The starting design was an antibody Fv modelled against the protein with UniProt accession Q10081, where it sat across a surface made largely of helices and loops.

Target sequence: MSNLEFVYKYFNSLDVKELYDIYLLRTNVFVVEQKCAYPEVDEIDLKCGHLMLRNANGKLVAYARLIPEQQQTVRIGRVVVDPDERKNGYGRKLMLQALETSKQEFSSSKTFVLSSQEYAQPLYRSVGFKKCSDAYLEDGIPHVEMRLEL

Starting design: VH: QVQLVQSGAEVKKPGSSVKVSCKASGYTFTSYWMHWVRQAPGQGLEWIGEIDPSDSSTDYNQKFKGRATITADKSTSTAYMELSSLRSEDTAVYYCAREGYDFYETPFDYWGQGTLVTVSS VL: QIQLTQSPSSLSASVGDRVTITCSASQYIMFMFWYQQKPGKAPKAWIYGASELESGVPSRFSGSGSGTDYTLTISSLQPEDFATYYCQQYTSHPLTFGGGTKVEIK

This is the structural model for those sequences.
């Protein structure tokens, strides 16, 4: 049985190893695997919460960032699962925890949003998100906006 | 065990309609999207459309829009695909396929056994 | 919509041969998926995320590629690998499949 642990920290509370683990995971998936040539590290990282899922060995297996926005809204972004840890249901577990953590950390939040690639919609739908836009291109890849209302 | 069991083979005349059923068992029907894919004899796979059984929202391949209707009945855990104005080129095996919900998994993790629809005069 | 072109459309090879099947997309694909279909049967999920084997798939199978060009390789062909293999994209609707590659044993 794996013992999974969620760790949530605002940027200024991250230690250097946590930051290293986060950027290693994000760059390996988004830049190396997916070949998305856009600035992976951005200023939003400095102003948001960072949700980490670690296994019993302390490995970072999944990650998301939680970005408070106006109008009682939280944006969930950079949703990623370590390639070697796929098929364990960690994507869904991460999203459920992202919603729960957002309610605790941003108690006025009522709306949750994300920008989904087409193929990822079933994951977000499984935790209550619904498509709320037509498809649009982000770096040449079709995306849709998805929303969950409390 | 996840199972998708489809209705039996059908022989239809041009201009008529066919409705194929897909009964799901072994999982929560409303938690997974259902897709329809067809395969003409000796040919490849062609996506028809999809349905979210939880709210009946659908999307269709433009090729079939106006002729295909995908529905779901939550009370019987059954999805349906109806194709109208049948032509001889609609002769194919029609499959239902369940979509997995983790975005790194193969999109169609379980398939029905297929339903042969033959359109001939 | 995204067109997927598989090559070859069919091939014959001997047991033990290395077999390579290609799938080329008309535009960028985030992840390619592969299915195996035996005659008279529904397709089976085979490779996901371009390179990850589904449960029960023999280790002689591998997938690779990125962008527009993807491959499925069988390192040492076995009689049970006689089937048709399809690539599939889910980067953009409508979902599309490659035309298939039929693998026959000599």
């Amino acid at each position: 049985m794996s013992n999974l642990e969620f760790v949530y920290k605002y940027f200024n509370s991250l230690d250097v190893k946590e930051l290293y683990d986060i950027y290693l995971l994000r760059t390996n998936v988004f830049v190396v695997e997916q070949k998305c040539a856009y600035p992976e590290v951005d200023e939003i990282d400095l102003k948001c919460g960072h949700l980490m899922l670690r296994n019993a060995n302390g490995k970072l297996v999944a990650y998301a960032r939680l970005i408070p926005e106006q109008q009682q809204t939280v944006r969930i972004g950079r949703v990623v699962v370590d390639p070697d840890e796929r098929k364990n249901g960690y994507g869904r577990k991460l999203m459920l925890q992202a919603l729960e953590t957002s309610k605790q950390e941003f108690s006025s939040s009522k709306t949750f949003v994300l920008s989904s690639q087409e193929y990822a919609q079933p994951l977000y739908r499984s935790v209550g998100f619904k498509k709320c836009s037509d498809a649009y291109l982000e770096d040449g890849i079709p995306h849709v906006e998805m929303r969950l209302e409390l | 065990q996840v199972q998708l069991v489809q209705s039996g083979a059908e022989v239809k005349k041009p201009g008529s309609s066919v409705k194929v059923s897909c009964k799901a068992s072994g999982y929560t029907f409303t938690s997974y999207w259902m897709h329809w894919v067809r395969q003409a004899p000796g040919q490849g796979l062609e996506w028809i459309g999809e349905i979210d059984p939880s709210d009946s929202s659908t999307d269709y391949n433009q090729k079939f829009k106006g002729r295909a209707t995908i529905t779901a009945d939550k009370s019987t855990s059954t999805a349906y695909m109806e194709l109208s104005s049948l032509r001889s080129e609609d002769t194919a095996v029609y499959y239902c396929a369940r979509e997995g919900y983790d975005f790194y998994e193969t999109p169609f993790d379980y398939w029905g056994q297929g339903t042969l629809v033959t359109v001939s005069s | 919509q995204i067109q997927l072109t598989q090559s070859p459309s069919s091939l014959s090879a001997s047991v033990g041969d290395r077999v390579t099947i290609t799938c080329s997309a008309s535009q960028y694909i985030m992840f390619m998926f592969w299915y195996q279909q035996k005659p008279g049967k529904a397709p089976k999920a085979w490779i996901y995320g371009a390179s990850e084997l589904e449960s029960g798939v023999p280790s002689r199978f591998s997938g690779s590629g990125s962008g527009t060009d993807y491959t499925l390789t069988i390192s040492s062909l076995q009689p049970e690998d006689f089937a048709t293999y399809y690539c599939q994209q889910y980067t953009s609707h409508p979902l599309t499949f490659g035309g298939g590659t039929k693998v026959e044993i000599k």

All structures and binding effects described here were predicted by computation, not measured. Residues are numbered sequentially along each chain, and binder residues are marked VH or VL.

VH Phe103 lay against target Val79, Tyr119, Ala120 and Leu123, while VL Met30 and Phe31 both met target Gln34. Salt bridges joined VH Asp52 and Asp55 to target Lys130, and VL Glu54 to target Lys87. Each candidate was built on and compared with the baseline, meaning the best design up to that point.

The VL F31H candidate was predicted to bind about as well as the starting design. In CDR-L1, VL Phe31 had rested against target Glu33, Gln34 and Tyr119. The smaller, more polar histidine could not be placed reliably, so contacts did not explain the result. Phenylalanine was retained.

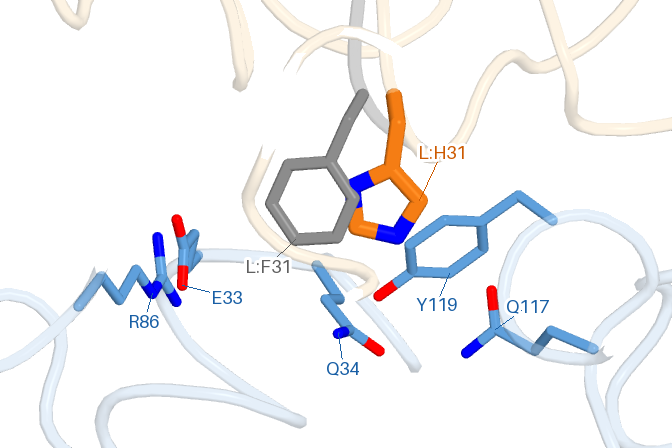
VL F31H is shown with the old side chain in gray, the new one in orange, and target Glu33, Gln34, Arg86, Gln117 and Tyr119 in blue. These views use one predicted model apiece and draw its polar contacts as dashes; some don't hold up in repeat predictions, and the text doesn't count them.

Carrying VL M30Y, the Fv was expected to bind more weakly than the baseline. This CDR-L1 methionine had fitted among target Gln34, Cys36, Gln117 and Ile141. A rigid ring may suit that space less well than a flexible chain, although the tyrosine's position was too uncertain to confirm this. Methionine was kept.

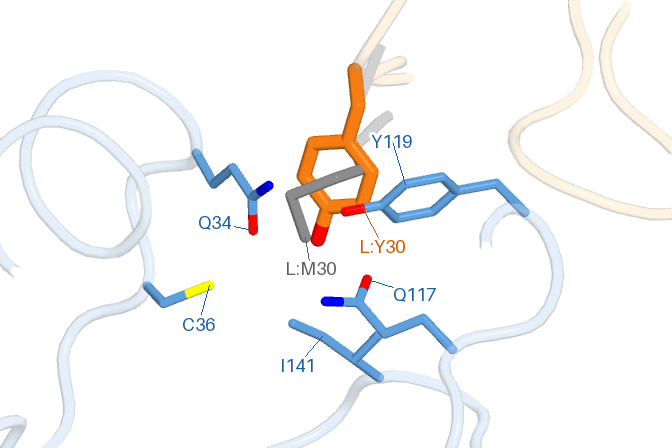
VL M30Y is shown with target Gln34, Cys36, Gln117, Tyr119 and Ile141.

The VL F31Y candidate was predicted to bind the target far better. Tyrosine preserved the ring's contacts with target Glu33, Gln34 and Tyr119 and added hydrogen bonds to the first two, although VL Ser66 lost contact with target Lys35. Since histidine had brought no gain, the benefit probably came from a full-sized ring holding a hydroxyl within reach of polar partners. This candidate became the baseline.

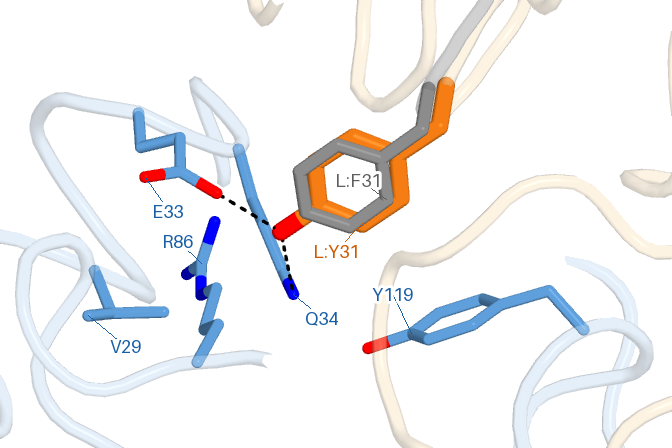
VL F31Y is shown with target Val29, Glu33, Gln34, Arg86 and Tyr119.

The VL H93W candidate was computed to be a weaker binder than the baseline. In CDR-L3, the histidine's hydrogen bond to target Glu118 gave way to tryptophan packing against target Gln121. Among several shifts elsewhere, VH Glu50 gained a salt bridge to target Arg125, and VL Tyr28 lost its hydrogen bond to the backbone of target Gln34. The bulky indole may have disturbed how the Fv sat, and it was not adopted.

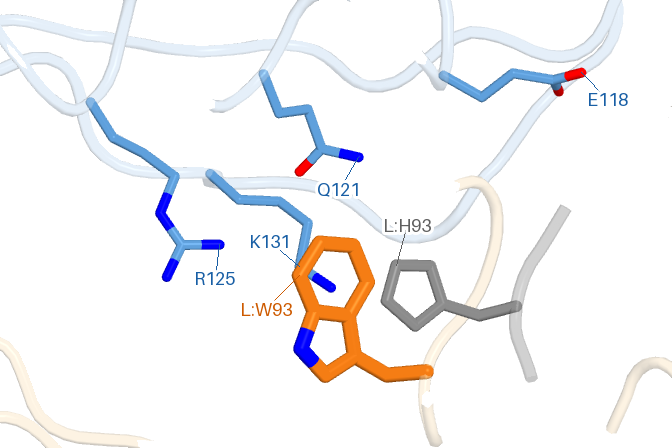
VL H93W is shown with target Glu118, Gln121, Arg125 and Lys131.

With VL Y90F, predicted engagement with the target weakened. This CDR-L3 position kept its packing and backbone hydrogen bond with target Tyr119, but exchanged contact with target Glu118 for Pro122. Because the replacement removed only a hydroxyl, that group presumably helped seat the ring in its partly polar surroundings. Tyrosine stayed.

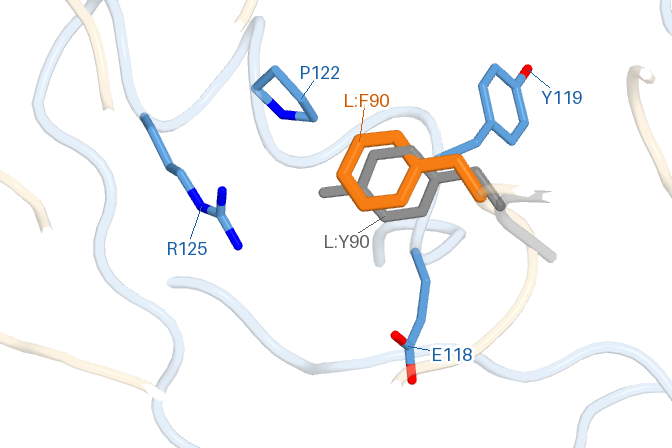
VL Y90F is shown with target Glu118, Tyr119, Pro122 and Arg125.

When VL H93Q was compared with the baseline, its modelled binding was judged equivalent. Glutamine only grazed target Glu118, to which histidine had been hydrogen-bonded. New salt bridges from VH Glu50 to target Arg125 and from VH Asp59 to target Lys131 may have offset the loss. The baseline was unchanged.

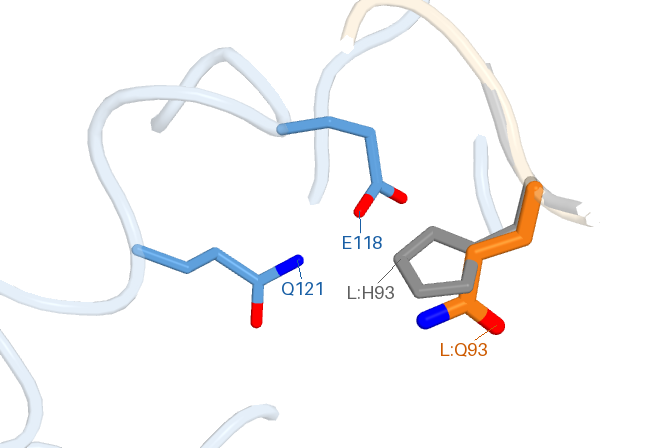
VL H93Q is shown with target Glu118 and Gln121.

Carrying VL H93Y, the Fv was expected to bind more strongly than the baseline. Tyrosine gave up the hydrogen bond to target Glu118 but lay against that residue and hydrogen-bonded to target Arg125. VL Tyr90 also gained contact with target Pro122. The VH Glu50 salt bridge appeared again, but it had accompanied tryptophan and glutamine too, so the likelier advantage was tyrosine's ability to engage both target Glu118 and Arg125. The replacement was carried forward.

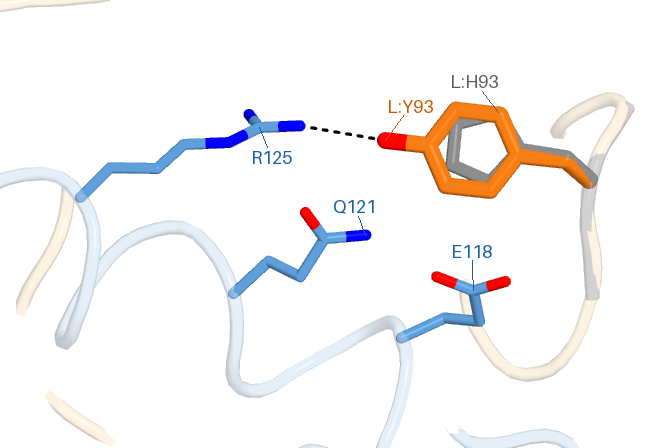
VL H93Y is shown with target Glu118, Gln121 and Arg125.

The VH W33E candidate was predicted to bind the target less well. The CDR-H1 tryptophan had lain against target Arg125, and glutamate kept contact while adding a salt bridge. However, VH Glu50 lost its own bridge to that arginine, and target Val81 lost packing from VH Phe103 and a backbone hydrogen bond with VH Tyr104. Exchanging one salt bridge for another apparently did not repay the loss of a broad aromatic face. Tryptophan was retained.

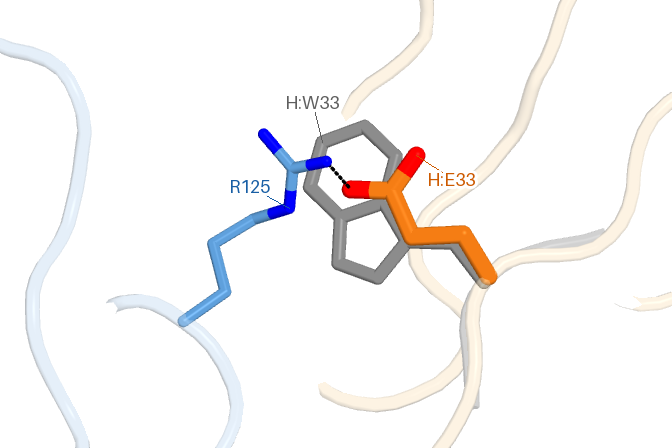
VH W33E is shown with target Arg125.

The VH E105D candidate was computed to be a stronger binder than the baseline. The CDR-H3 glutamate had touched target Lys87 without forming a salt bridge, whereas aspartate did both. With the charge conserved and no other contacts altered, the shorter side chain probably placed its carboxylate better for the lysine. This candidate became the baseline.

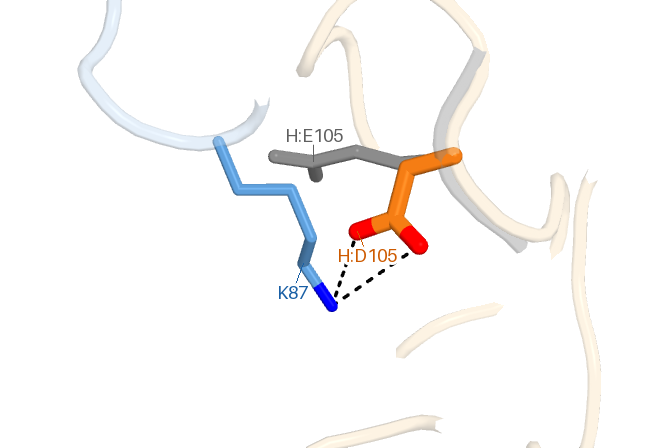
VH E105D is shown with target Lys87.

With VL S92V, predicted engagement with the target held steady. The CDR-L3 serine had only brushed target Glu118 and Pro142, and valine settled against the proline. This small nonpolar contact seemed to add little, and serine was kept.

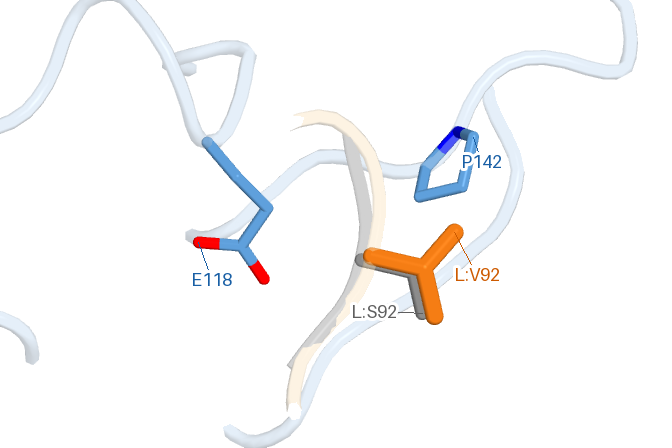
VL S92V is shown with target Glu118 and Pro142.

When VH D102E was compared with the baseline, its modelled binding was judged better. The CDR-H3 aspartate had made no consistent contact with the target. Glutamate, longer by one methylene, lay along target Lys87 and hydrogen-bonded to the backbone of target Lys87 and Gly89, suggesting that the position had needed more reach. The replacement was carried forward.

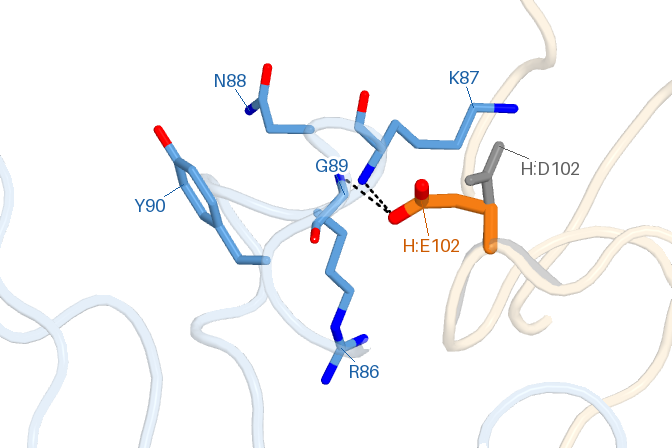
VH D102E is shown with target Arg86, Lys87, Asn88, Gly89 and Tyr90.

Carrying VH E102Q, the Fv was expected to bind much as the baseline did. Glutamine lost the hydrogen bond to the backbone of target Lys87, but still touched that residue and bonded to the backbone of target Gly89. Together with the aspartate result, this implied that length mattered more here than charge. Glutamate stayed.

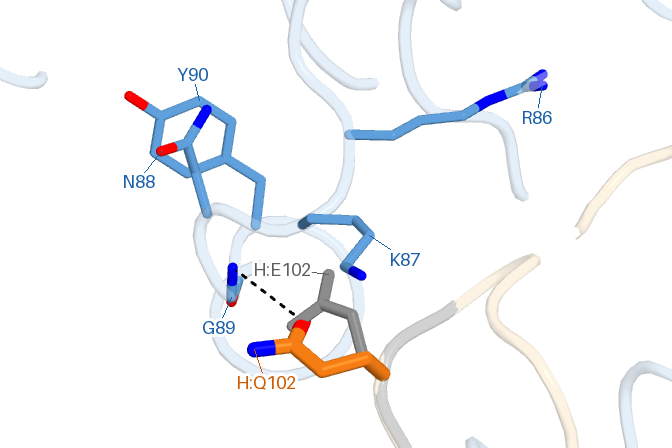
VH E102Q is shown with target Arg86, Lys87, Asn88, Gly89 and Tyr90.

The VH Y101Q candidate was comparable to the baseline in computed binding. The CDR-H3 tyrosine had contacted target Arg92, Pro122 and Ser126, of which glutamine kept only the last, while VH Glu99 gained contact with target Arg125. Either the ring contributed little or the new contact compensated for it. The baseline was unchanged.

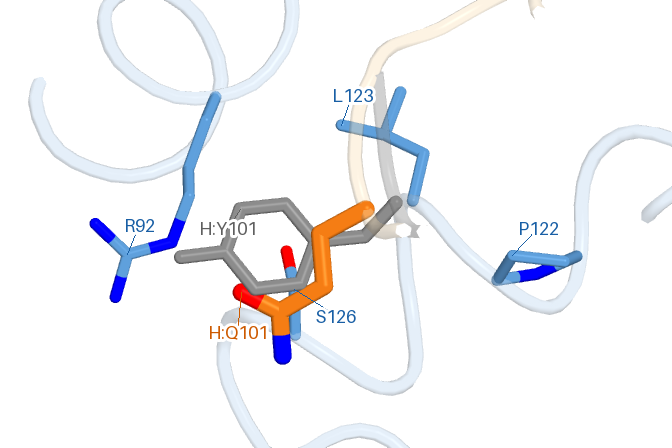
VH Y101Q is shown with target Arg92, Pro122, Leu123 and Ser126.

With VL Y48W, predicted engagement with the target remained about level. This framework tyrosine had rested on target Lys87, and the larger tryptophan reached target Arg86 as well. Packing also shifted elsewhere, with VH Phe103 gaining target Tyr119 and losing target Gly91. The wider contact brought no evident benefit, and tyrosine was retained.

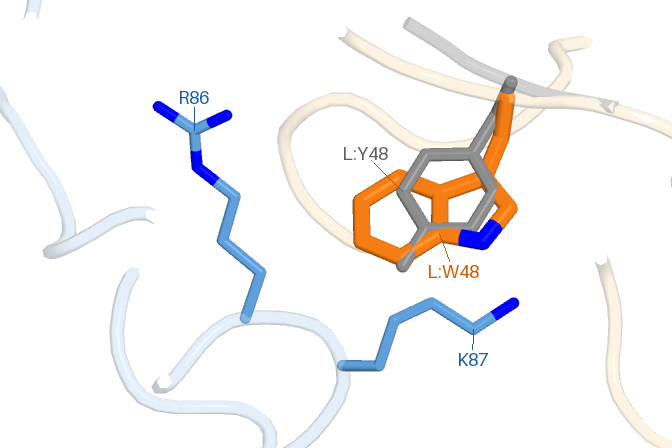
VL Y48W is shown with target Arg86 and Lys87.

The best design overall combined VL F31Y+H93Y with VH D102E+E105D. It was predicted to bind far better than the starting design, and its interface was modelled with confidence.

Final design: VH: QVQLVQSGAEVKKPGSSVKVSCKASGYTFTSYWMHWVRQAPGQGLEWIGEIDPSDSSTDYNQKFKGRATITADKSTSTAYMELSSLRSEDTAVYYCAREGYEFYDTPFDYWGQGTLVTVSS VL: QIQLTQSPSSLSASVGDRVTITCSASQYIMYMFWYQQKPGKAPKAWIYGASELESGVPSRFSGSGSGTDYTLTISSLQPEDFATYYCQQYTSYPLTFGGGTKVEIK

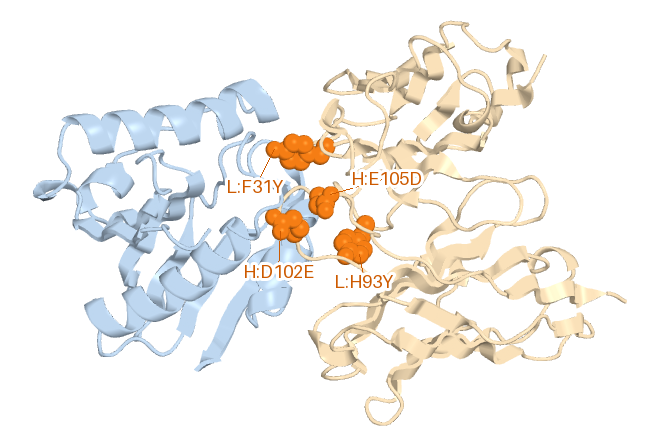
The final complex is shown with the target in pale blue, the binder in pale orange, and side chains that differ from the starting design as orange spheres.

Taken together, the predictions favored tyrosines able both to pack and to hydrogen-bond: above all at VL 31, facing target Glu33 and Gln34, and also at VL 90 and 93, facing target Glu118 and Arg125. Around target Lys87 they favored matched side-chain lengths, with a short aspartate at VH 105 for the salt bridge and a longer glutamate or glutamine at VH 102 to reach the backbone. Flexible methionine was preferred at VL 30, as was tryptophan at VH 33. The best design also retained VH Phe103 and Tyr104 around target Val81, and VH acidic residues opposite target Lys130 and Lys131, although these were never varied.

The predictions disfavored tyrosine at VL 30, tryptophan at VL 93, removal of the hydroxyl at VL 90, and glutamate in place of the ring at VH 33. Extra packing at VL 48 or 92 made little difference. On this target, the favored replacements were moderate ones that preserved existing packing while bringing a polar group within reach of a partner.